# Fitting a minibinder to proteasome activator complex subunit 1

How do you cover a greasy surface without stranding the charges scattered through it? That was the problem posed by proteasome activator complex subunit 1, whose largely helical site mixed leucines and phenylalanines with lysines, arginines and glutamates.

The target's sequence was: MATLRVQPEAQAKVDVFREDLCTKAENLLGSYFPKKISELDAFLKEPALNEINLNNLKAPLDIPIPDPAKEKEKEERKKQQEKEDKSEKKKGEDEDKGPPCGPVNCNEKIVVLLQRLKPEIKDVIEQLNLEKVFELMTSLHTKLEGFHTQISKYFSERGDAVTKAAKQPHVGDYRQLVHELDEAEYRDIRLMVMEIRNAYAVLYDIILKNFEKLKKPRGETKGMIY

The starting binder, 89 residues in three helices, was: SEAQAIWDDFFAQGYDIIQRMEAARGDKARVRELRQEAIDLIVSHARRYFGLLDRQLGDGEADEDEKTAAQLWTLLIAKVLMARADSLQ

In silico complex, binder last:
Amino acid sequence: MATLRVQPEAQAKVDVFREDLCTKAENLLGSYFPKKISELDAFLKEPALNEINLNNLKAPLDIPIPDPAKEKEKEERKKQQEKEDKSEKKKGEDEDKGPPCGPVNCNEKIVVLLQRLKPEIKDVIEQLNLEKVFELMTSLHTKLEGFHTQISKYFSERGDAVTKAAKQPHVGDYRQLVHELDEAEYRDIRLMVMEIRNAYAVLYDIILKNFEKLKKPRGETKGMIY
Amino acid sequence: SEAQAIWDDFFAQGYDIIQRMEAARGDKARVRELRQEAIDLIVSHARRYFGLLDRQLGDGEADEDEKTAAQLWTLLIAKVLMARADSLQ
């Protein structure tokens, strides 16, 4: 390298940089996609996603159902206390004392599955997510972004259902609604895992089938997409 | 070719950004600014290249799978570039 031309030598450095990036991109394709496909296949085969007896999925709903006899006794005590407390007034003003209800937790089996699913949603979106490039691959990306909304909607709807069940504890349909929401989310989690795996598998297959056309030429681009 | 020119510009500018990030190592604000330049380069490149791919589809010189493969390859290259940029922070 005794003769130095600024432009030819600068181009040689850019060519080395190009080769390095392209080699690393090839390695990422050949390792990351098969790894994700295999991991998601394994997840889909886990017992946690293949529960046949949906009763095992039910969460505790520690919402008291008042005993009619105890509610009758409570009503009678309230009448007596109202008579005794007339001179101290304001105590009968708010009867917002439904049955005591402690905290009602999320469905922990669903939460554990979502904790495993959320990183996978993030990972596949990040493979497809460059600002603006994102707009150019819209249909798959829109579906995957919708998974975040679907998860948020589940918690909102379940919270509403639990609240309704707590306000009207004698109506068994409201308790059953909570269970039906959990069963639906369980099925949706499995579908989301499957769709993420399928996204990786389809994209992997497409790029492998077209890879020779995509290889950067060392000065040759005729008949190649790039 | 047009595709080659688009990619040549990307790699030349990407190299320049990475070289400037290496020179600015230790200056957190400057490195963050240069990282944003790399993101902007990726977006600009994708607009140019995907515009070409769309024209090739309309002319029958490429099919939808070739476009998808080229777009995915572009994202893989961008991911590697950003990993390189992130290693300099």
């Amino acid at each position: 390298m005794a003769t130095l031309r600024v432009q030819p030598e600068a181009q040689a450095k850019v060519d080395v940089f190009r080769e390095d990036l392209c080699t690393k991109a090839e390695n990422l394709l050949g390792s990351y996609f098969p790894k994700k496909i295999s991991e998601l296949d394994a997840f889909l085969k886990e017992p946690a996603l293949n529960e046949i007896n949906l009763n095992n999925l039910k969460a505790p709903l520690d919402i008291p159902i008042p005993d009619p006899a105890k509610e009758k006794e409570k009503e009678e005590r309230k009448k007596q206390q109202e008579k005794e407390d007339k001179s101290e007034k304001k105590k009968g003003e708010d009867e917002d004392k439904g049955p005591p209800c402690g905290p009602v937790n999320c469905n922990e089996k669903i939460v554990v599955l979502l904790q495993r699913l959320k990183p996978e949603i993030k990972d596949v979106i990040e493979q497809l997510n460059l600002e603006k490039v994102f707009e150019l691959m819209t249909s798959l990306h829109t579906k995957l972004e919708g998974f975040h909304t679907q998860i948020s909607k589940y918690f909102s709807e379940r919270g509403d259902a639990v609240t309704k069940a707590a306000k009207q504890p004698h109506v068994g349909d409201y308790r059953q609604l909570v269970h039906e929401l959990d069963e639906a989310e369980y099925r949706d989690i499995r579908l989301m895992v499957m769709e993420i795996r399928n996204a990786y598998a389809v994209l992997y297959d497409i790029i492998l089938k077209n890879f020779e056309k995509l290889k950067k030429p060392r000065g040759e681009t005729k008949g190649m997409i790039y | 070719s047009e595709a080659q020119a688009i990619w040549d510009d990307f790699f030349a500018q990407g190299y320049d950004i990475i070289q400037r990030m290496e020179a600015a190592r230790g200056d957190k604000a400057r490195v963050r600014e240069l990282r944003q330049e790399a993101i902007d380069l990726i977006v600009s490149h994708a607009r140019r290249y995907f515009g070409l791919l769309d024209r090739q589809l309309g002319d029958g010189e490429a099919d939808e799978d070739e476009k998808t493969a080229a777009q995915l390859w572009t994202l893989l290259i961008a991911k590697v570039l950003m990993a390189r940029a992130d290693s300099l922070q």

Every structure and outcome here was predicted by computer, and none came from an experiment. In each round, a script mutated the best design so far, which I'll call the reference. Mutated positions always belong to the binder.

## Round 1: Asp11, Asp15 and Tyr47

It seemed that aspartate in place of both Phe11 and Tyr15, with tyrosine in place of Arg47, left predicted affinity far lower. Phe11 had rested on the target's Arg18 and Leu21, and Tyr15 on its Lys13, Val14 and Phe17. No reliable pose emerged, but short carboxylates were probably poor substitutes for those rings.

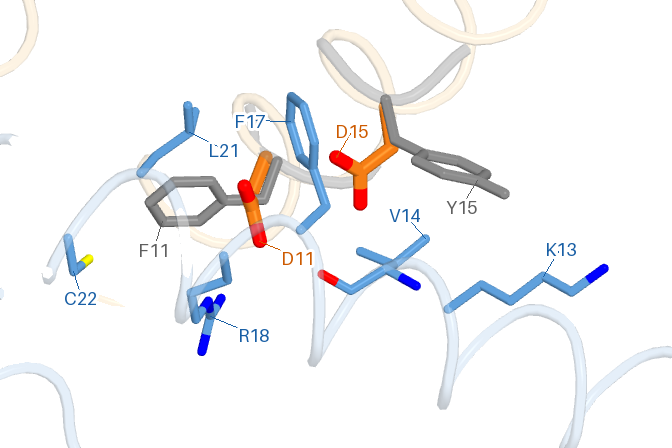
Aspartate in place of Phe11 and Tyr15, overlaid on the earlier pose near target Phe17 and Leu21, with old side chains gray, new ones orange and target residues blue. In every panel, a dashed line is a polar contact in that particular model; the text goes by what most predictions agree on, which may be fewer bonds.

## Round 2: Phe49 and Phe56

When phenylalanine went in place of both Tyr49 and Gln56, predicted affinity fell sharply. Neither original residue had steadily touched the target, and the variant could not be placed reliably, so the contacts offered no explanation.

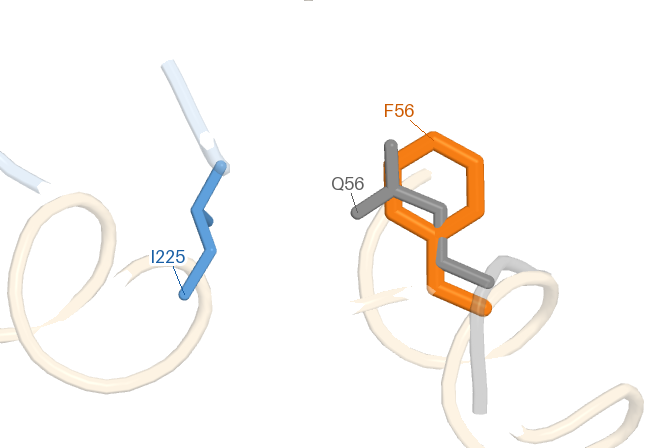
Phenylalanine in place of Gln56, overlaid on the earlier pose near target Ile225.

## Round 3: Glu4, Ala14 and Ser60

The likely effect of glutamate in place of Gln4, alanine in place of Gly14 and serine in place of Gly60 was stronger modelled binding. Gly14 had only grazed target Phe17, whereas alanine's methyl group settled against it. Glu4 merely brushed the target and Ser60 stayed clear, making alanine a plausible but unproven contributor. All three entered the reference.

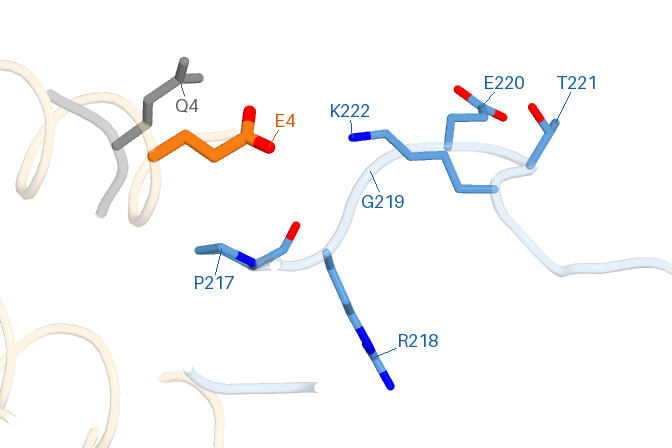
Glutamate in place of Gln4, near target Pro217 and Glu220.

## Round 4: Glu7 and Tyr69

Glutamate in place of Trp7 and tyrosine in place of Ala69 left a far weaker predicted binder, with no dependable pose. Ala69 had nestled against target Ile206, Ile207 and Asn210, where a ring may not have fitted. Losing Trp7, which skimmed target Arg18, could also have mattered.

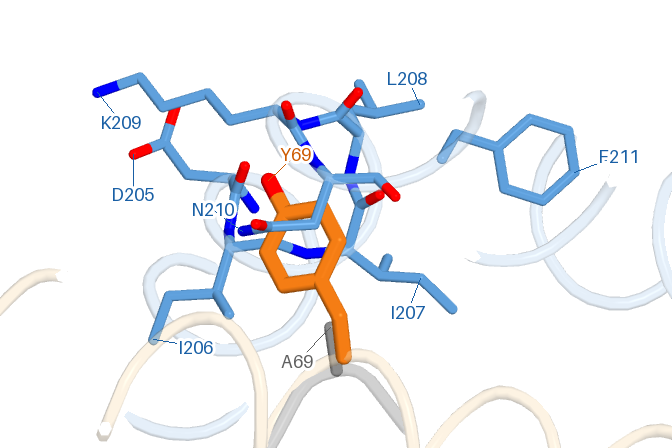
Tyrosine in place of Ala69, overlaid on the earlier pose near target Ile206, Ile207 and Asn210.

## Round 5: Tyr11, Gln79 and Phe82

The computed effect on binding of tyrosine in place of Phe11, glutamine in place of Lys79 and phenylalanine in place of Met82 was strongly negative. Lys79 had hydrogen-bonded to the backbone of target Glu126. Losing that bond or burying a hydroxyl at position 11 might have hurt, but the pose was too uncertain to tell.

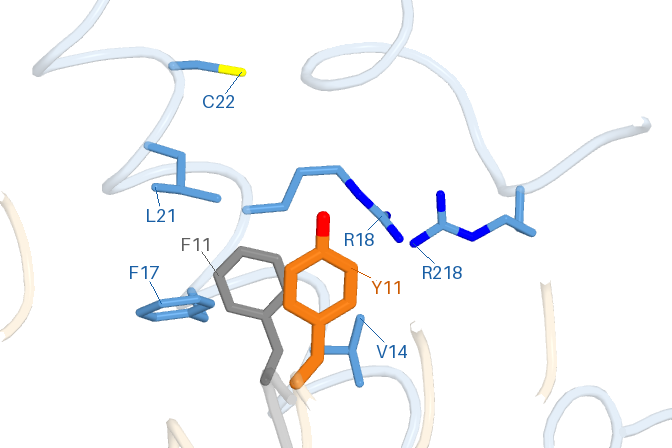
Tyrosine in place of Phe11, near target Arg18 and Leu21.

## Round 6: Lys43, Ile72 and Asn75

It seemed that lysine in place of Val43, isoleucine in place of Leu72 and asparagine in place of Leu75 left predicted affinity higher. Leu75 had lain against target Leu128, Leu130 and Val133. Asparagine kept the Leu130 contact and hydrogen-bonded to the target backbone at Glu126, Gln127 and Asn129, perhaps satisfying polar groups that leucine could not.

Ile72 retained its hydrophobic partners, while position 43 shifted from target Lys132 to Val133. All three were carried forward.

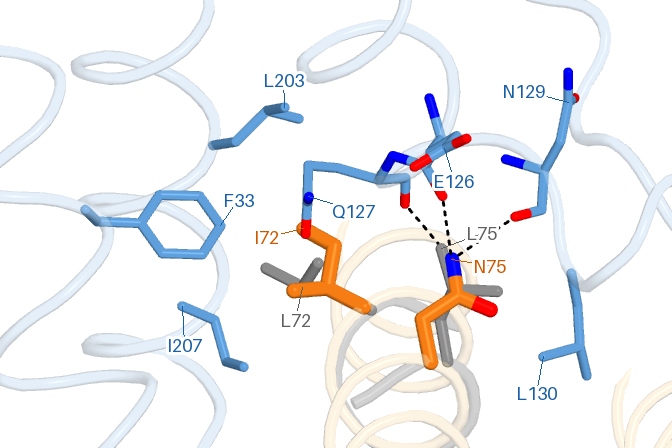
Asparagine in place of Leu75 and isoleucine in place of Leu72, near target Phe33, Gln127 and Leu130.

## Round 7: Tyr1, Trp71 and Thr79

When the binder took tyrosine in place of Ser1, tryptophan in place of Gln71 and threonine in place of Lys79, predicted affinity dropped steeply. Gln71 had hydrogen-bonded to the backbone of target Leu128, and Lys79 had touched target Leu28. A bulky indole may have disrupted this arrangement, though no trustworthy pose remained to show it.

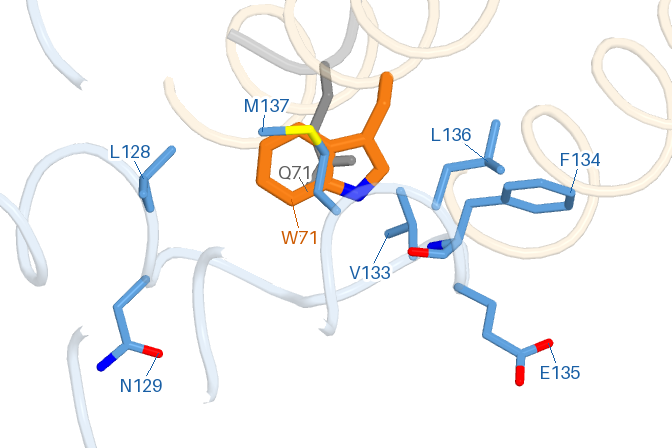
Tryptophan in place of Gln71, near target Leu128 and Leu136.

## Round 8: Gln64 and Ile68

The likely effect of glutamine in place of Glu64 and isoleucine in place of Thr68 was stronger computed binding. Thr68 had touched target Ile206; isoleucine also reached Leu136 and Met137, plausibly a better match for that greasy patch. Position 64 newly met target Leu136 too. Both mutations joined the reference, although Asn75 lost its bond to target Glu126.

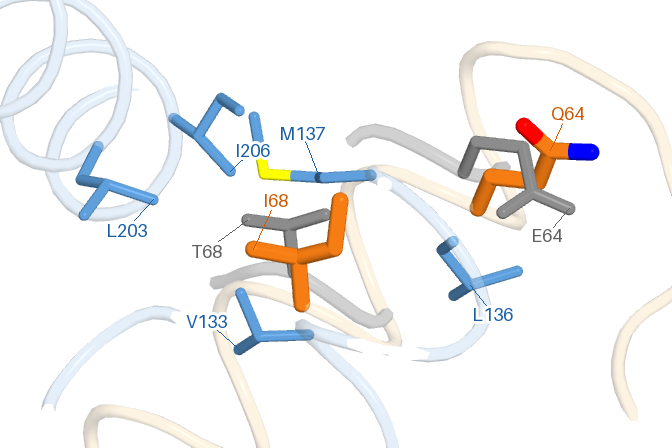
Isoleucine in place of Thr68 and glutamine in place of Glu64, near target Leu136, Met137 and Ile206.

## Round 9: Asp4, Val68 and Val71

Aspartate in place of Glu4, with valine in place of both Ile68 and Gln71, left a weaker predicted binder. The valines kept the same neighbours, but Val71 could not supply the hydrogen bond that Gln71 by then made to the backbone of target Lys132. Asp4 also sat near the like charge of target Glu220. Either could have contributed.

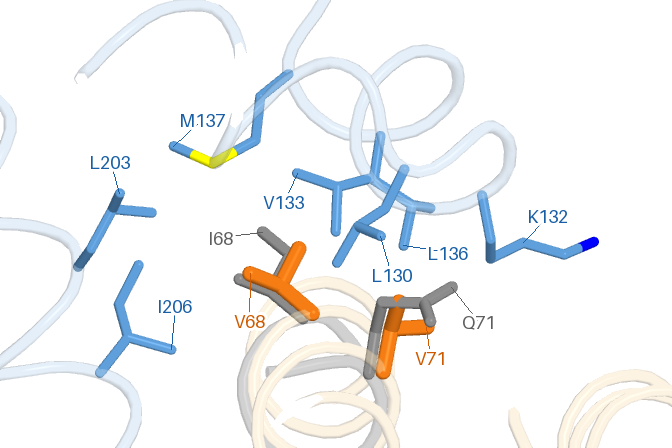
Valine in place of Ile68 and Gln71, near target Lys132, Leu136 and Ile206.

## Round 10: Glu23, Ala75 and Glu84

The modelled effect on binding of glutamate in place of Ala23, alanine in place of Asn75 and glutamate in place of Arg84 was negative. Arg84 had paired with target Asp20 while lying near Lys24; glutamate simply swapped the attraction and the repulsion. Ala75 still touched target Leu130. The cost may have lain elsewhere, since binder Asp54 lost its salt bridge to target Lys132.

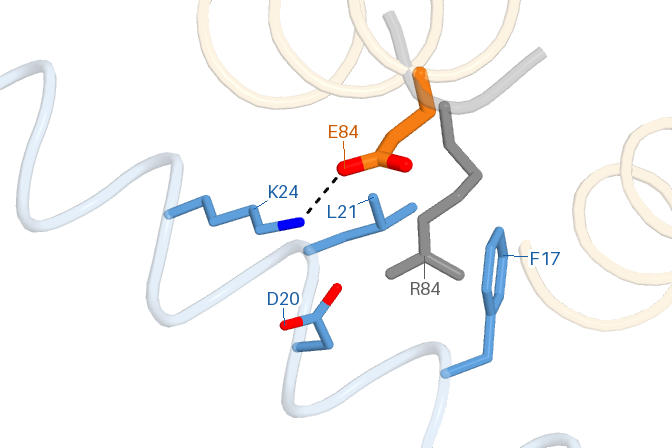
Glutamate in place of Arg84, near target Asp20 and Lys24.

## Round 11: Asp11, Phe72 and Gln73

It seemed that aspartate in place of Phe11, phenylalanine in place of Ile72 and glutamine in place of Trp73 left predicted affinity far lower. Trp73 had spanned target Cys22, Ala25, Glu26, Phe211 and Leu214. No convincing pose emerged, perhaps because removing the rings at 11 and 73 sacrificed too much nonpolar surface.

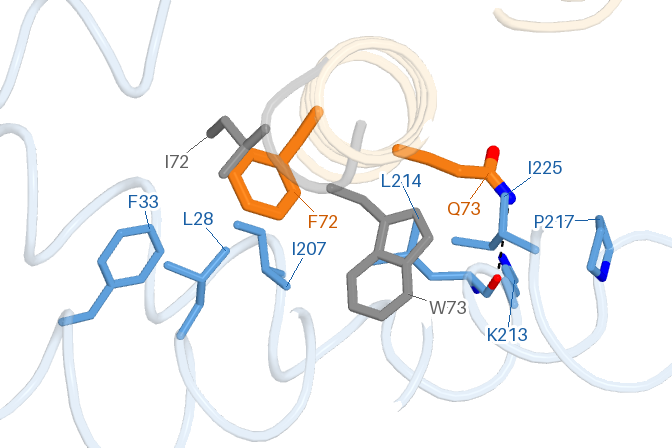
Glutamine in place of Trp73 and phenylalanine in place of Ile72, near target Phe33, Ile207 and Leu214.

## Round 12: Val18 and Val75

When valine went in place of both Ile18 and Asn75, predicted affinity fell a long way. The valines still met target Phe17 and Leu130, respectively, although binder Asp54 lost its salt bridge and Gln71 left target Leu130. Those changes hardly explained so large a fall; valine's modest taste for helices might have played a part.

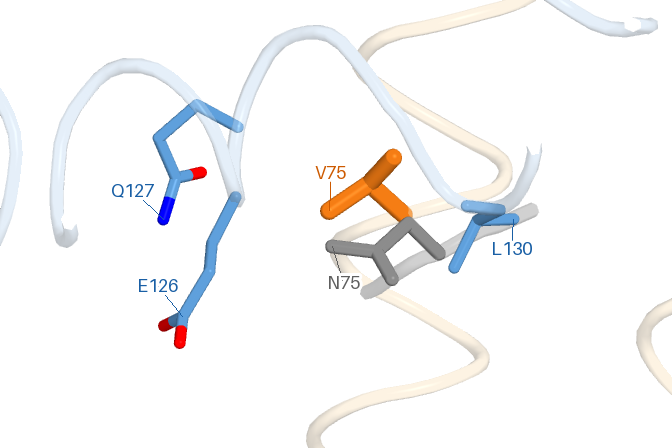
Valine in place of Asn75, near target Glu126, Gln127 and Leu130.

## Round 13: Gly15 and Ala84

The likely effect of glycine in place of Tyr15 and alanine in place of Arg84 was much weaker modelled binding. Where tyrosine had covered target Lys13, Val14 and Phe17, glycine scarcely reached Phe17, and Ala84 gave up the salt bridge to target Asp20. Glycine may also have loosened the binder's first helix.

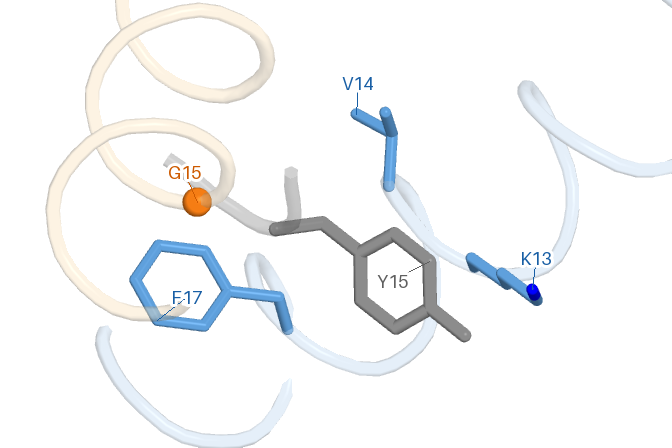
Glycine in place of Tyr15, near target Lys13, Val14 and Phe17.

## Round 14: Tyr50, Met57 and His84

Tyrosine in place of Phe50, methionine in place of Leu57 and histidine in place of Arg84 left a weaker predicted binder. Position 50 moved from target Lys132 to Val133 and Phe134, and position 57 let go of target Arg218. Salt bridges to target Asp20 and Lys213 also disappeared, and the losses presumably outweighed the new packing.

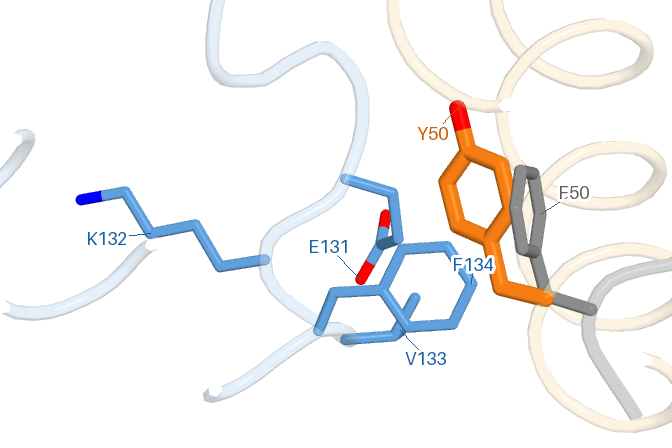
Tyrosine in place of Phe50, near target Lys132, Val133 and Phe134.

## Round 15: Thr12, Tyr56 and Val67

The computed effect on binding of threonine in place of Ala12, tyrosine in place of Gln56 and valine in place of Lys67 was negative. Little changed locally, with Val67 still against target Leu136. Elsewhere, binder Phe50 and Asp54 parted from target Lys132 while other contacts formed, leaving no clear cause.

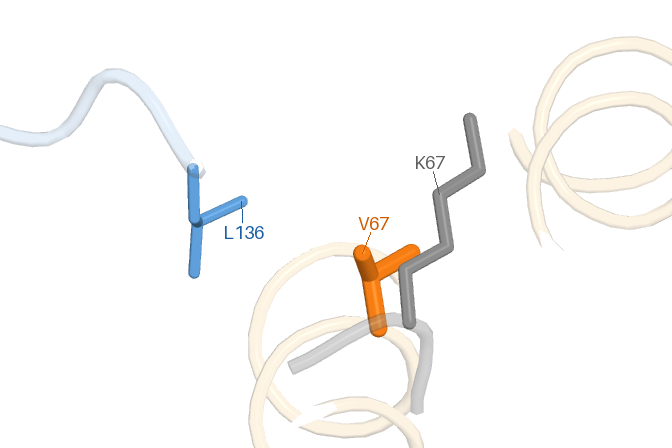
Valine in place of Lys67, near target Leu136.

## Round 16: Tyr73 and Phe76

It seemed that tyrosine in place of Trp73 and phenylalanine in place of Leu76 left predicted affinity higher. Tyrosine covered less of the target than tryptophan but hydrogen-bonded to its Glu26. Phe76 kept target Leu28 and Leu29 and reached the rings of Tyr32 and Phe33. The polar bond, the aromatic packing or both could have helped, and the pair entered the reference.

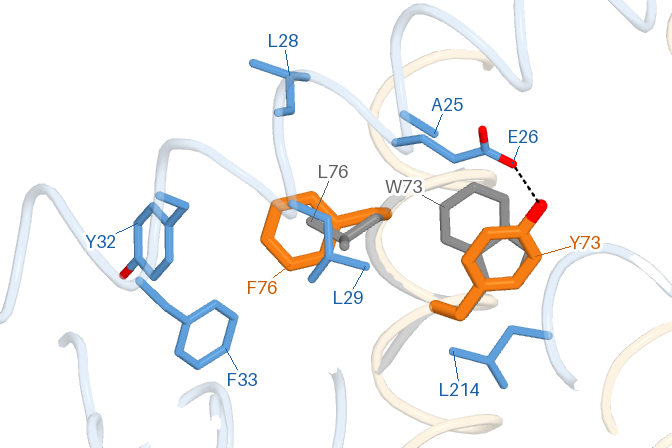
Tyrosine in place of Trp73 and phenylalanine in place of Leu76, near target Glu26, Tyr32 and Phe33.

## Round 17: Ile56, Gly57 and His66

When the binder took isoleucine in place of Gln56, glycine in place of Leu57 and histidine in place of Glu66, predicted affinity roughly held. Glu66's salt bridges to target Lys213 and Arg218 vanished, as did Leu57's contact with that arginine, suggesting that these were dispensable. The reference stayed unchanged.

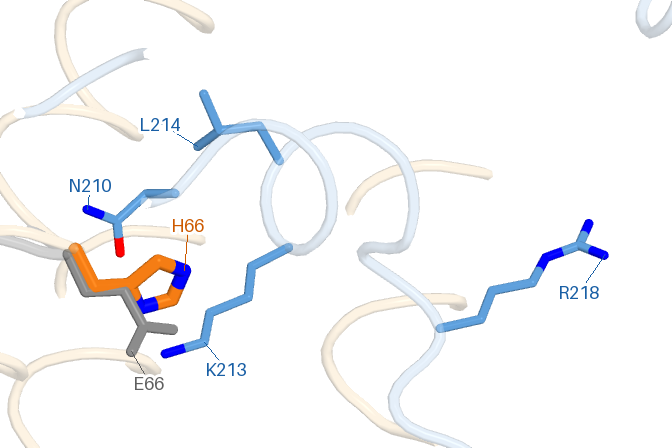
Histidine in place of Glu66, near target Lys213 and Arg218.

## Round 18: Gly14 and Thr68

Glycine in place of Ala14 and threonine in place of Ile68 left a far weaker predicted binder. Both restored starting residues. Gly14 barely reached target Phe17, and Thr68 kept target Leu136 but lost Met137 and Ile206. This supported the value of that nonpolar packing without separating the two positions.

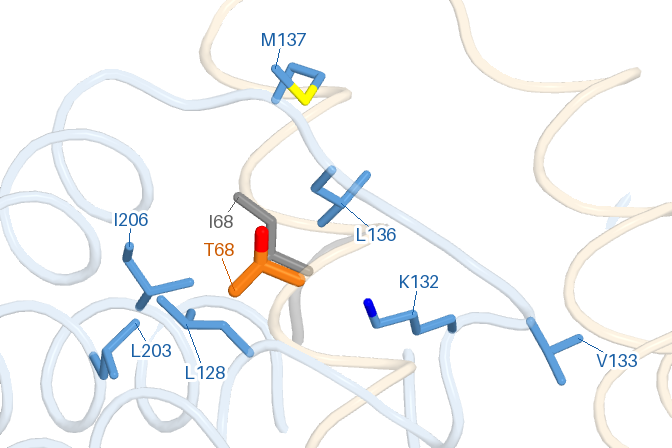
Threonine in place of Ile68, near target Leu136, Met137 and Ile206.

## What the target wanted

The best design came from round 16 and also carried the mutations of rounds 3, 6 and 8. It was predicted to bind far better than the start, with a confidently modelled interface.

Its sequence was: SEAEAIWDDFFAQAYDIIQRMEAARGDKARVRELRQEAIDLIKSHARRYFGLLDRQLGDSEADQDEKIAAQIYTNFIAKVLMARADSLQ

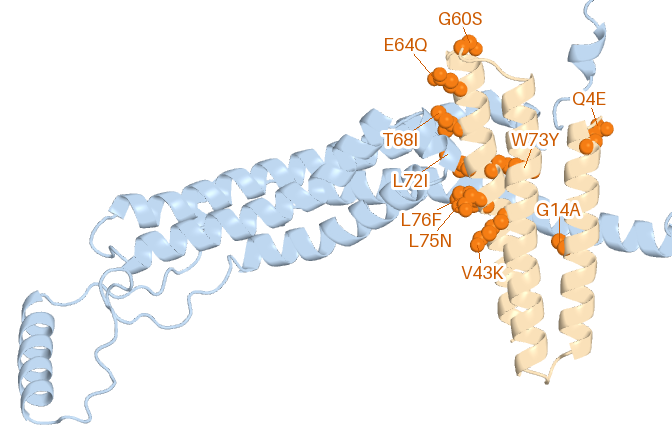
The final complex, with the target pale blue, the binder pale orange and side chains that differ from the start as orange spheres.

Because mutations always came in groups, the lessons for single positions remained inferences. On the binder's first helix, the predictions favored aromatic rings at 11 and 15, with Ala14 and Ile18, covering the target around Phe17 and Leu21.

On the third helix, they favored isoleucines at 68 and 72, a small residue at 69 and phenylalanine at 76, all facing hydrophobic target side chains. Among these belonged polar groups: amides at 71 and 75 near the target backbone, and tyrosine at 73 beside target Glu26. Salt bridges from Asp54 to target Lys132 and from Arg84 to target Asp20 looked useful, although the latter was absent from the final model.

The predictions went against combinations that put aspartate or glycine on the first helix's hydrophobic face, large rings at 69 or 71, or small nonpolar side chains in place of those amides.